# An antibody Fv against a glyoxalase-like domain

A tryptophan on a strand, near a helix bearing histidine, tyrosine and methionine, marks this site on a bacterial glyoxalase-like domain-containing protein. Nothing here is measured: every structure and every effect on binding is a computed prediction.

Target: MTQVARRMGAVFVDRCSQSWIVRDPDGNFWILPSAADGWRRRQPYDADKSDHLEPVPAHYRTMLGLPF

Starting Fv: VH: QVQLVQSGAEVKKPGESVKVSCKASGYTSDNAFFHWVRQAPGQGLEWMGWIFPVSGLTQYNEKFKGRVTITADKSTSTAYMELSSLRSEDTAVYYCARILLYDHYWGQGTTVTVSS VL: DIQMTQSPSSLSASVGDRVTITCKASQNVYSYLAWYQQKPGKAPKLLISSASSLQSGVPSRFSGSGSGTDFTLTISSLQPEDFATYFCQQYDEHPMTFGQGTKVEIK

This is the structural model for those sequences.
């Protein structure tokens, strides 16, 4: 699904910190702080050092207010 | 460690509204989504909607056609579900839940009986 | 809406038996499938998420498998505390929907 894949932002839960983790369409990973505009206040997340990520369905992008 | 305690049973007439509360105690994460789910007697579970208290965003099951309103009060760690224009088929146990893929907690349920 | 169909609706089994419950989704839900246990008068309890991920504190005799449209919950050796009703639930898209349940009774 080439079109969907290029626009695939993905959402994960970090099972250890109970934080929302987002992979943007460019492949960068971000952690969302517990705040009303979490995406705007996102911080870099090192996904290479994590085995705690569990993916969640695509509708979580809308639920978390992501621009993609 | 987290407990969700719901308000008590309600008996209503058709056309009335009901508002069920759900108070969280213990550890409470601002990252949690709160869901409302109901179960009619002898039936399965039916998702009603969710709220993300941090943002106030909600989404509802279209089946209820705008009869459901979900709110939260962060200062008291309490979520609310209001269902209006009640019908006899709304008789059910109403659960609040904090549902995450690896952790979830459910309230004890609130029985709402709608009788004509 | 995605319809979730469980089989069987009920079954009778003895302590020590292997129990298998299936769940079929009306469309691909990938692995976004959960299994719950519910005892009378109690809220549901999550057993398995992501089709096969066992929740903390849930006994290892419970396991889940499948992806796409066909999913299975297995109890490898049934215990007295396992007599309950079991529900599958898809959370791939809204509205999230549940199977009608499978009642596991003492034989």

H: and L: mark the binder's heavy and light chains, each numbered sequentially; unprefixed residues belong to the target. Each variant is compared with the current lead, initially the starting Fv.

## Around P57 and W20

Problem: Is L:Y91H, in CDR-L3, likely to harm binding?

Solution: Yes, it is likely harmful. The tyrosine rests against P57 and hydrogen-bonds to H59 through its backbone. The variant yields no reliable model, so one can only suppose that a smaller, more polar ring covers proline less well.

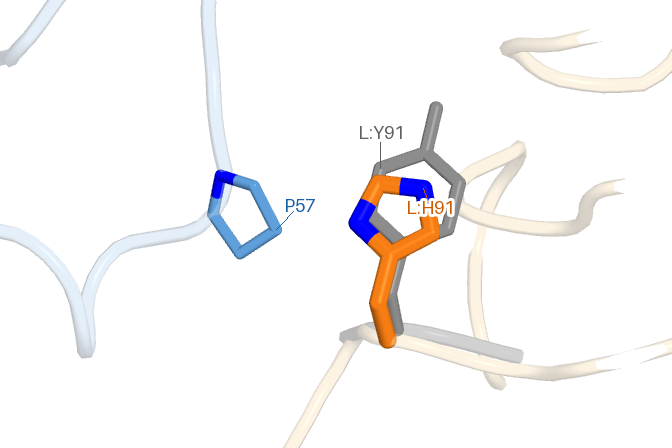
L:Y91H beside P57, with the old side chain gray, the new one orange and target residues blue. Each close-up shows one of several predicted models, with close polar atoms joined by dashes; the text counts only contacts that most of the models share.

Problem: Is H:N31D, in CDR-H1, predicted to be the better binder?

Solution: No, it is predicted to be far worse. The asparagine lies against W20 and hydrogen-bonds to S34 and the Q18 backbone, while its own backbone bonds to W20. The variant's placement is uncertain, but aspartate plausibly suffers from being charged and lacking the amide's hydrogen-bond donor.

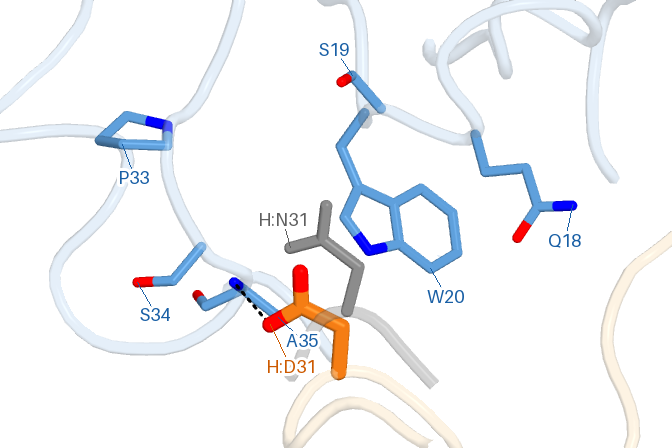
H:N31D near Q18, W20 and S34.

Problem: Claim: L:Y32W, in CDR-L1, improves predicted binding. Agree or disagree?

Solution: Disagree; it is about equal. Tryptophan keeps contact with V56 and P57 and reaches P55, but gives up tyrosine's hydrogen bond to the V56 backbone. Extra surface may offset the lost bond.

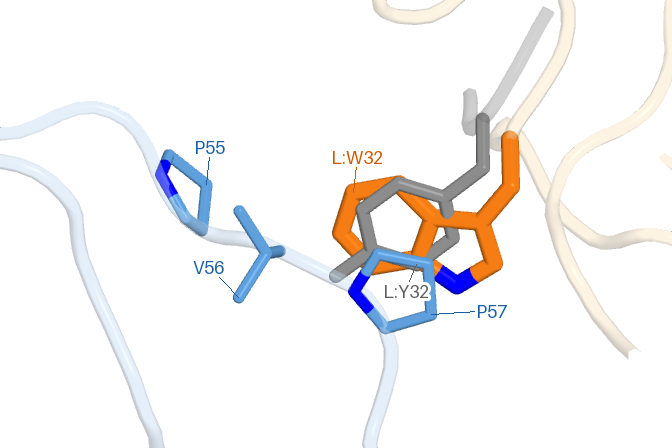
L:Y32W against P55, V56 and P57.

## From H59 to Q18

Problem: Is L:H94S, in CDR-L3, expected to engage the target more strongly?

Solution: Yes, far more strongly in the prediction, and it becomes the current lead. Histidine sits against H59 and M63, whereas serine only grazes H59. Meanwhile H:W50 gains H59 and Y60, and H:Q59 reaches M63. The smaller side chain seems to let the target's helix settle against the heavy chain.

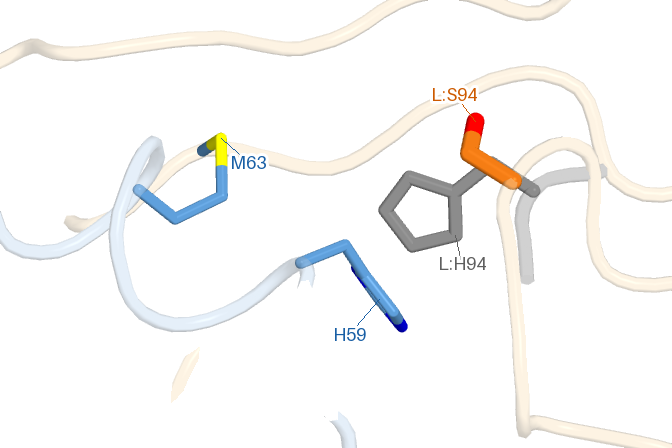
L:H94S beside H59 and M63.

Problem: Does H:L100F, in CDR-H3, cost any predicted binding?

Solution: Yes, a great deal. Phenylalanine keeps leucine's contacts with V13, Q18 and W20 and adds S19, while H:N31 loses its bond to S34. The contacts hardly explain so large a drop; perhaps the rigid ring fits poorly in a space that suits leucine.

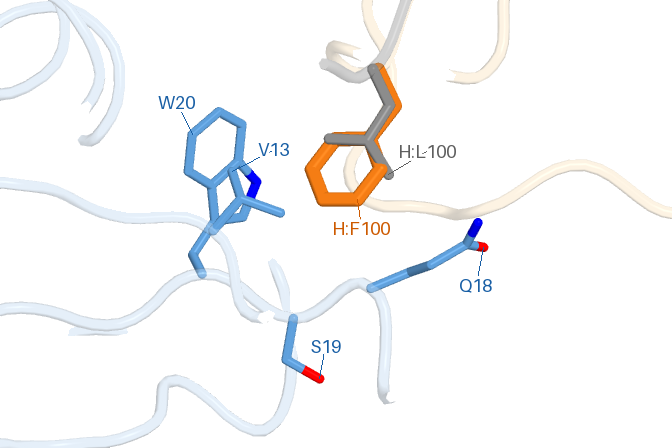
H:L100F among V13, Q18, S19 and W20.

Problem: Is H:Y102L, in CDR-H3, likely to be harmful?

Solution: Yes, binding is predicted to weaken. In the current lead, tyrosine lies along R15 and hydrogen-bonds to E54. Leucine instead meets Q18, S19 and W20, bonding to Q18 through its backbone, and H:N31 loses its bonds to Q18 and S34. These new contacts apparently cannot replace the polar ones.

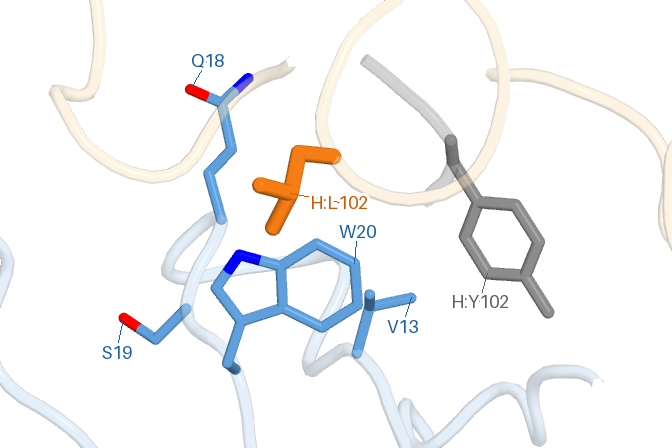
H:Y102L near V13, Q18, S19 and W20, with the old binder laid onto the new pose.

Problem: Is H:S29R, in CDR-H1, predicted to bind better?

Solution: No, it is predicted worse. Serine just brushes Q18; arginine leans on it and bonds to the S17 backbone. However, H:F33 leaves Y60, H:W50 leaves H59 and H:N31 loses its S34 bond. A gain at the edge may come at the centre's expense.

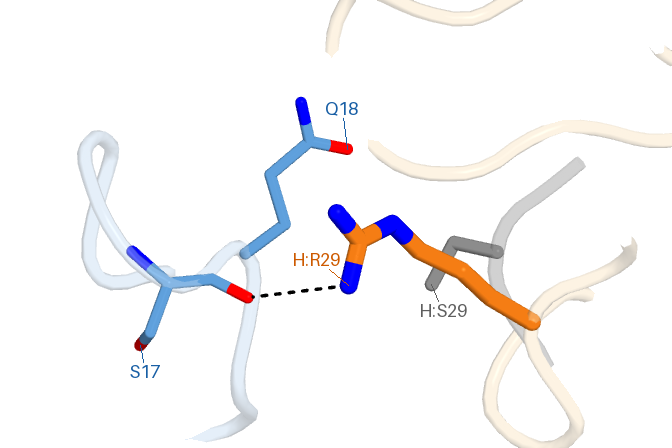
H:S29R beside S17 and Q18.

## Beside E54, L64 and Q18

Problem: Claim: L:S50D, in CDR-L2, gives a better predicted binder. Agree or disagree?

Solution: Disagree; it is modelled as far worse. Serine hydrogen-bonds to E54, while aspartate merely sits against E54 and P55. L:S49 takes over the bond, but H:N31 loses its bonds to Q18 and S34. Repulsion between neighbouring carboxylates is the likely cause.

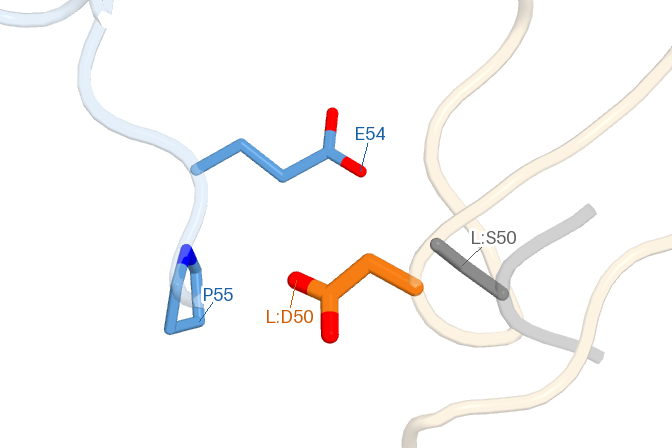
L:S50D next to E54 and P55.

Problem: Will H:F52L, in CDR-H2, strengthen the modelled interaction?

Solution: No, it weakens it. Phenylalanine contacts L64, whereas leucine turns to A35 and the binder moves on the target, drawing H:W50 off H59. An aromatic ring's reach seems to help hold the binder against the helix.

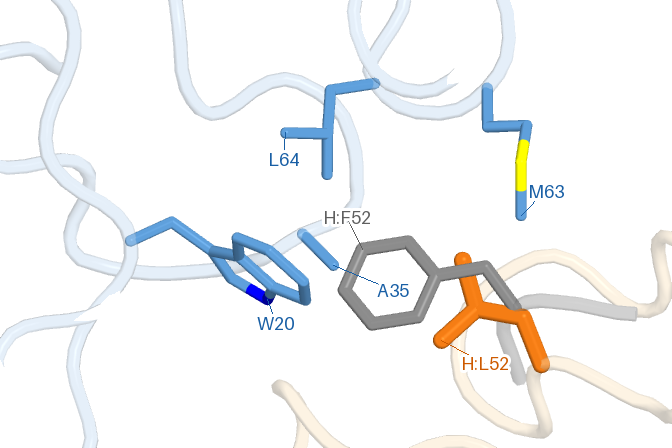
H:F52L among W20, A35, M63 and L64.

Problem: Does H:D103E, in CDR-H3, cost anything in predicted binding?

Solution: No, it gains, and this variant becomes the current lead. Both acids hydrogen-bond to Q18, and H:N31 actually loses its S34 bond, so the contacts leave the gain unexplained. The longer side chain may reach Q18 with less strain.

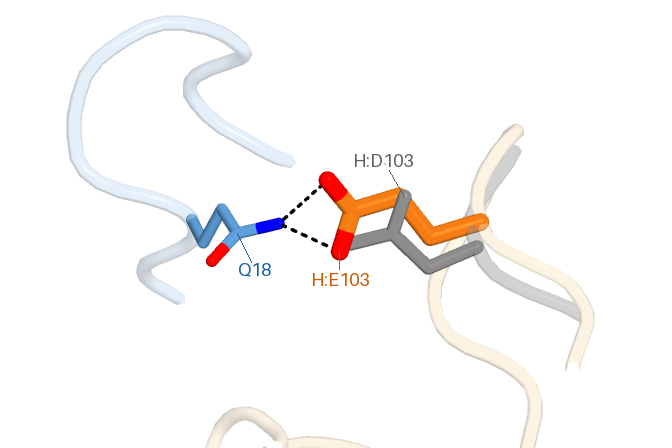
H:D103E beside Q18.

## CDR-H2

Problem: Is H:F52Y likely to harm binding?

Solution: No, it is likely beneficial, and it is carried into the current lead. Tyrosine keeps L64, adds M63 and hydrogen-bonds to W20. Elsewhere H:N31 regains S34, H:S55 bonds to the M63 backbone and the L:S94 backbone bonds to H59. The hydroxyl appears to add a polar anchor without sacrificing the ring's packing.

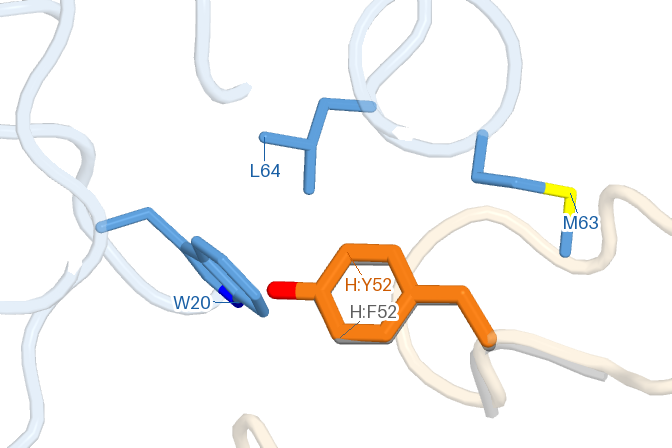
H:F52Y among W20, M63 and L64.

Problem: Is the H:Y52N variant predicted to be the better binder?

Solution: No, it is predicted to be much worse. Asparagine bonds to the backbones of A35 and M63, but gives up the W20 bond and the nonpolar contact with M63 and L64. Together with the leucine result, this suggests the position needs a ring.

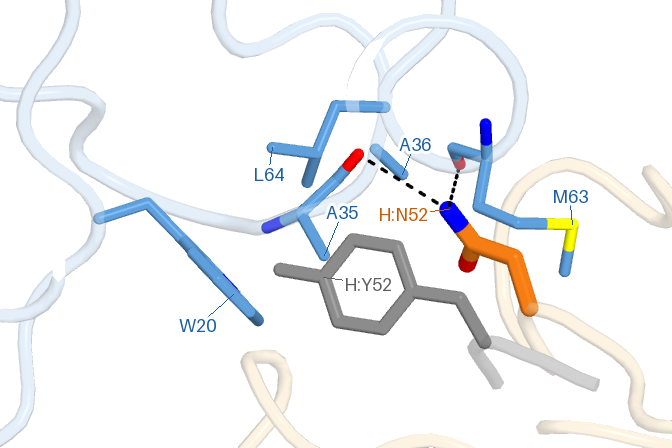
H:Y52N near W20, A35, M63 and L64.

Problem: Claim: H:S55W improves predicted binding. Agree or disagree?

Solution: Disagree; the prediction is far worse. Tryptophan trades serine's bond to the M63 backbone for contact with A36. H:W50 loses H59 and Y60, and the H:N31 backbone lets go of W20, so the bulk probably disturbs the wider fit.

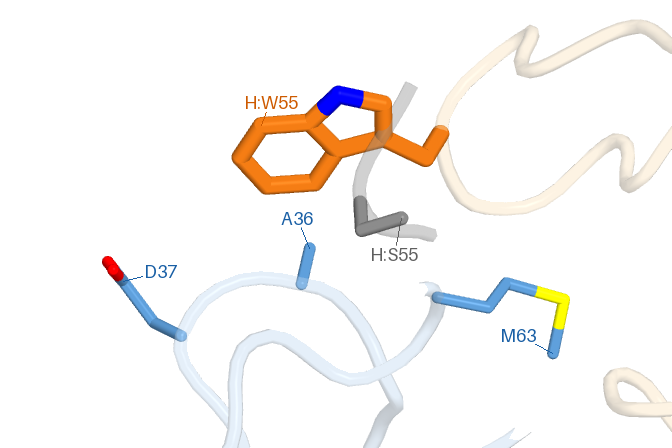
H:S55W near A36, D37 and M63.

## CDR-L3, CDR-H1 and CDR-H3

Problem: Is L:S94E, in CDR-L3, expected to grip the target more strongly?

Solution: No, less strongly in the model. Serine now bonds to H59 through both side chain and backbone; glutamate only rests against it, and H:W50 loses H59 and Y60. Like the original histidine, a larger side chain seems to obstruct the helix.

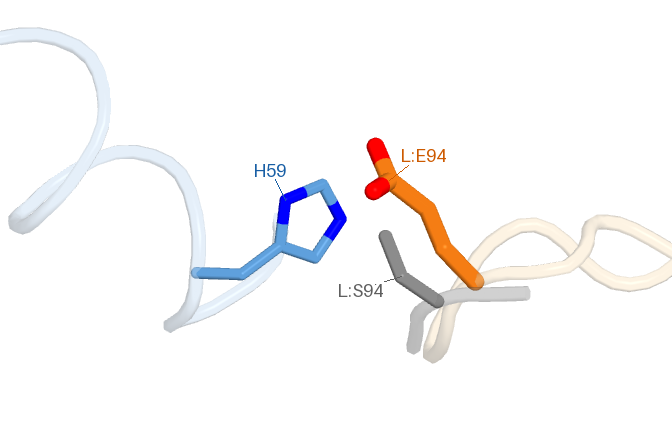
L:S94E beside H59.

Problem: Does L:D92V, in CDR-L3, cost any predicted binding?

Solution: No, predicted binding holds about level. Either residue only skims P57 and H59, which may explain the tolerance. H:Y52 and H:S55 lose their M63 contacts without evident penalty, so the H:S55 bond alone seems dispensable.

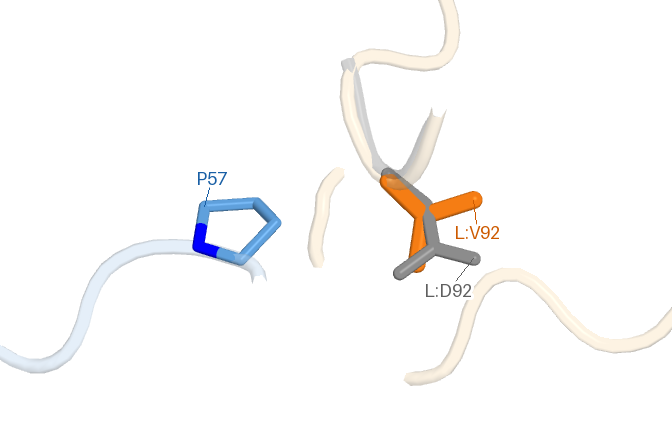
L:D92V near P57.

Problem: Is H:F33H, in CDR-H1, likely to be harmful?

Solution: Yes, binding is likely weaker. Phenylalanine spans W20, Y60 and M63. Histidine keeps Y60 and M63 and bonds to H59, but leaves W20; the binder repositions and H:W50 loses H59 and Y60. This largely nonpolar patch seems to prefer a nonpolar ring.

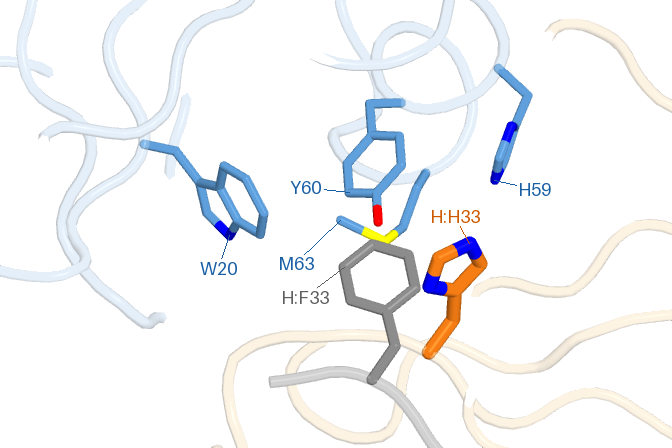
H:F33H among W20, H59, Y60 and M63.

Problem: Is H:L100G, in CDR-H3, predicted to bind better?

Solution: No, it is predicted far worse. Leucine's contacts with Q18 and W20 vanish, leaving glycine faintly near Y60. The binder slides, and H:N31 loses its bonds to Q18 and W20. Glycine probably leaves a gap and loosens the loop, where phenylalanine may have crowded it.

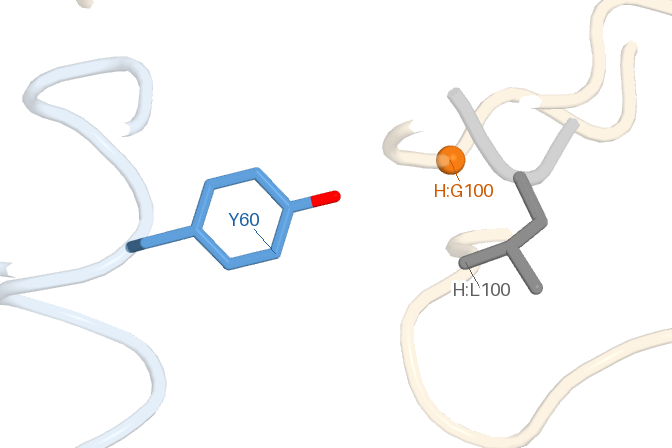
H:L100G near Y60, with the old binder laid onto the new pose.

Problem: Claim: H:D30T, in CDR-H1, makes a better predicted binder. Agree or disagree?

Solution: Disagree; the two are about equal. Aspartate and threonine both make only glancing contact with S34, suggesting that the charge here matters little.

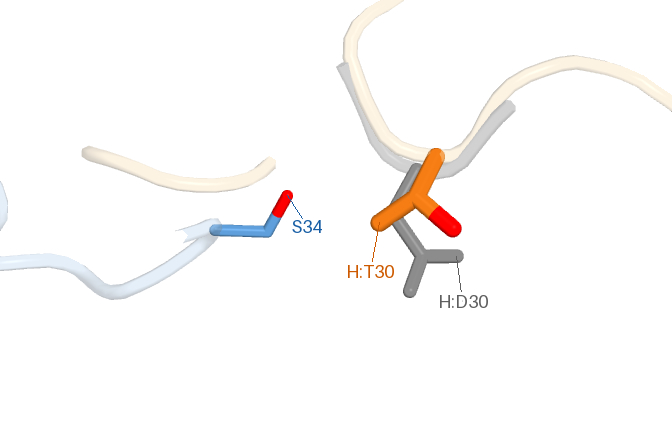
H:D30T beside S34.

## The whole interface

The best design is L:H94S + H:D103E + H:F52Y. It is predicted to bind far better than the starting Fv, and its interface is modelled with confidence.

Final Fv: VH: QVQLVQSGAEVKKPGESVKVSCKASGYTSDNAFFHWVRQAPGQGLEWMGWIYPVSGLTQYNEKFKGRVTITADKSTSTAYMELSSLRSEDTAVYYCARILLYEHYWGQGTTVTVSS VL: DIQMTQSPSSLSASVGDRVTITCKASQNVYSYLAWYQQKPGKAPKLLISSASSLQSGVPSRFSGSGSGTDFTLTISSLQPEDFATYFCQQYDESPMTFGQGTKVEIK

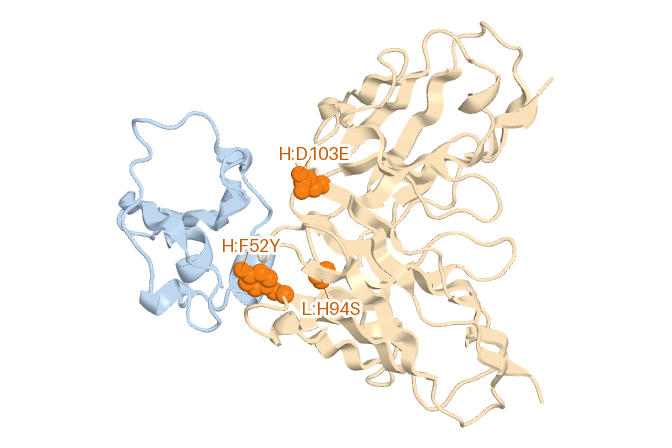
The final complex, with the target pale blue, the binder pale orange and side chains that differ from the start as orange spheres.

Around W20 and the H59–L64 helix, the predictions favor aromatic cover: phenylalanine at H:33, and tyrosine at H:52 for both packing and a hydrogen bond. H:W50 is never substituted, but many weaker variants lose its contact with H59. Small serines are favored at L:94 and H:55, apparently leaving the helix room.

Along Q18 and W20, they favor a neutral amide at H:31, a medium-sized aliphatic side chain at H:100 and glutamate at H:103. E54 is best met by hydroxyls, from L:S50 and H:Y102. P57 suits tyrosine at L:91 and either tyrosine or tryptophan at L:32, while L:92 and H:30 tolerate the changes tried.

The predictions argue against acids at H:31 or L:50, added bulk at H:29, H:55 or L:94, phenylalanine or glycine at H:100, and smaller replacements for the rings at H:33, H:52, H:102 and L:91.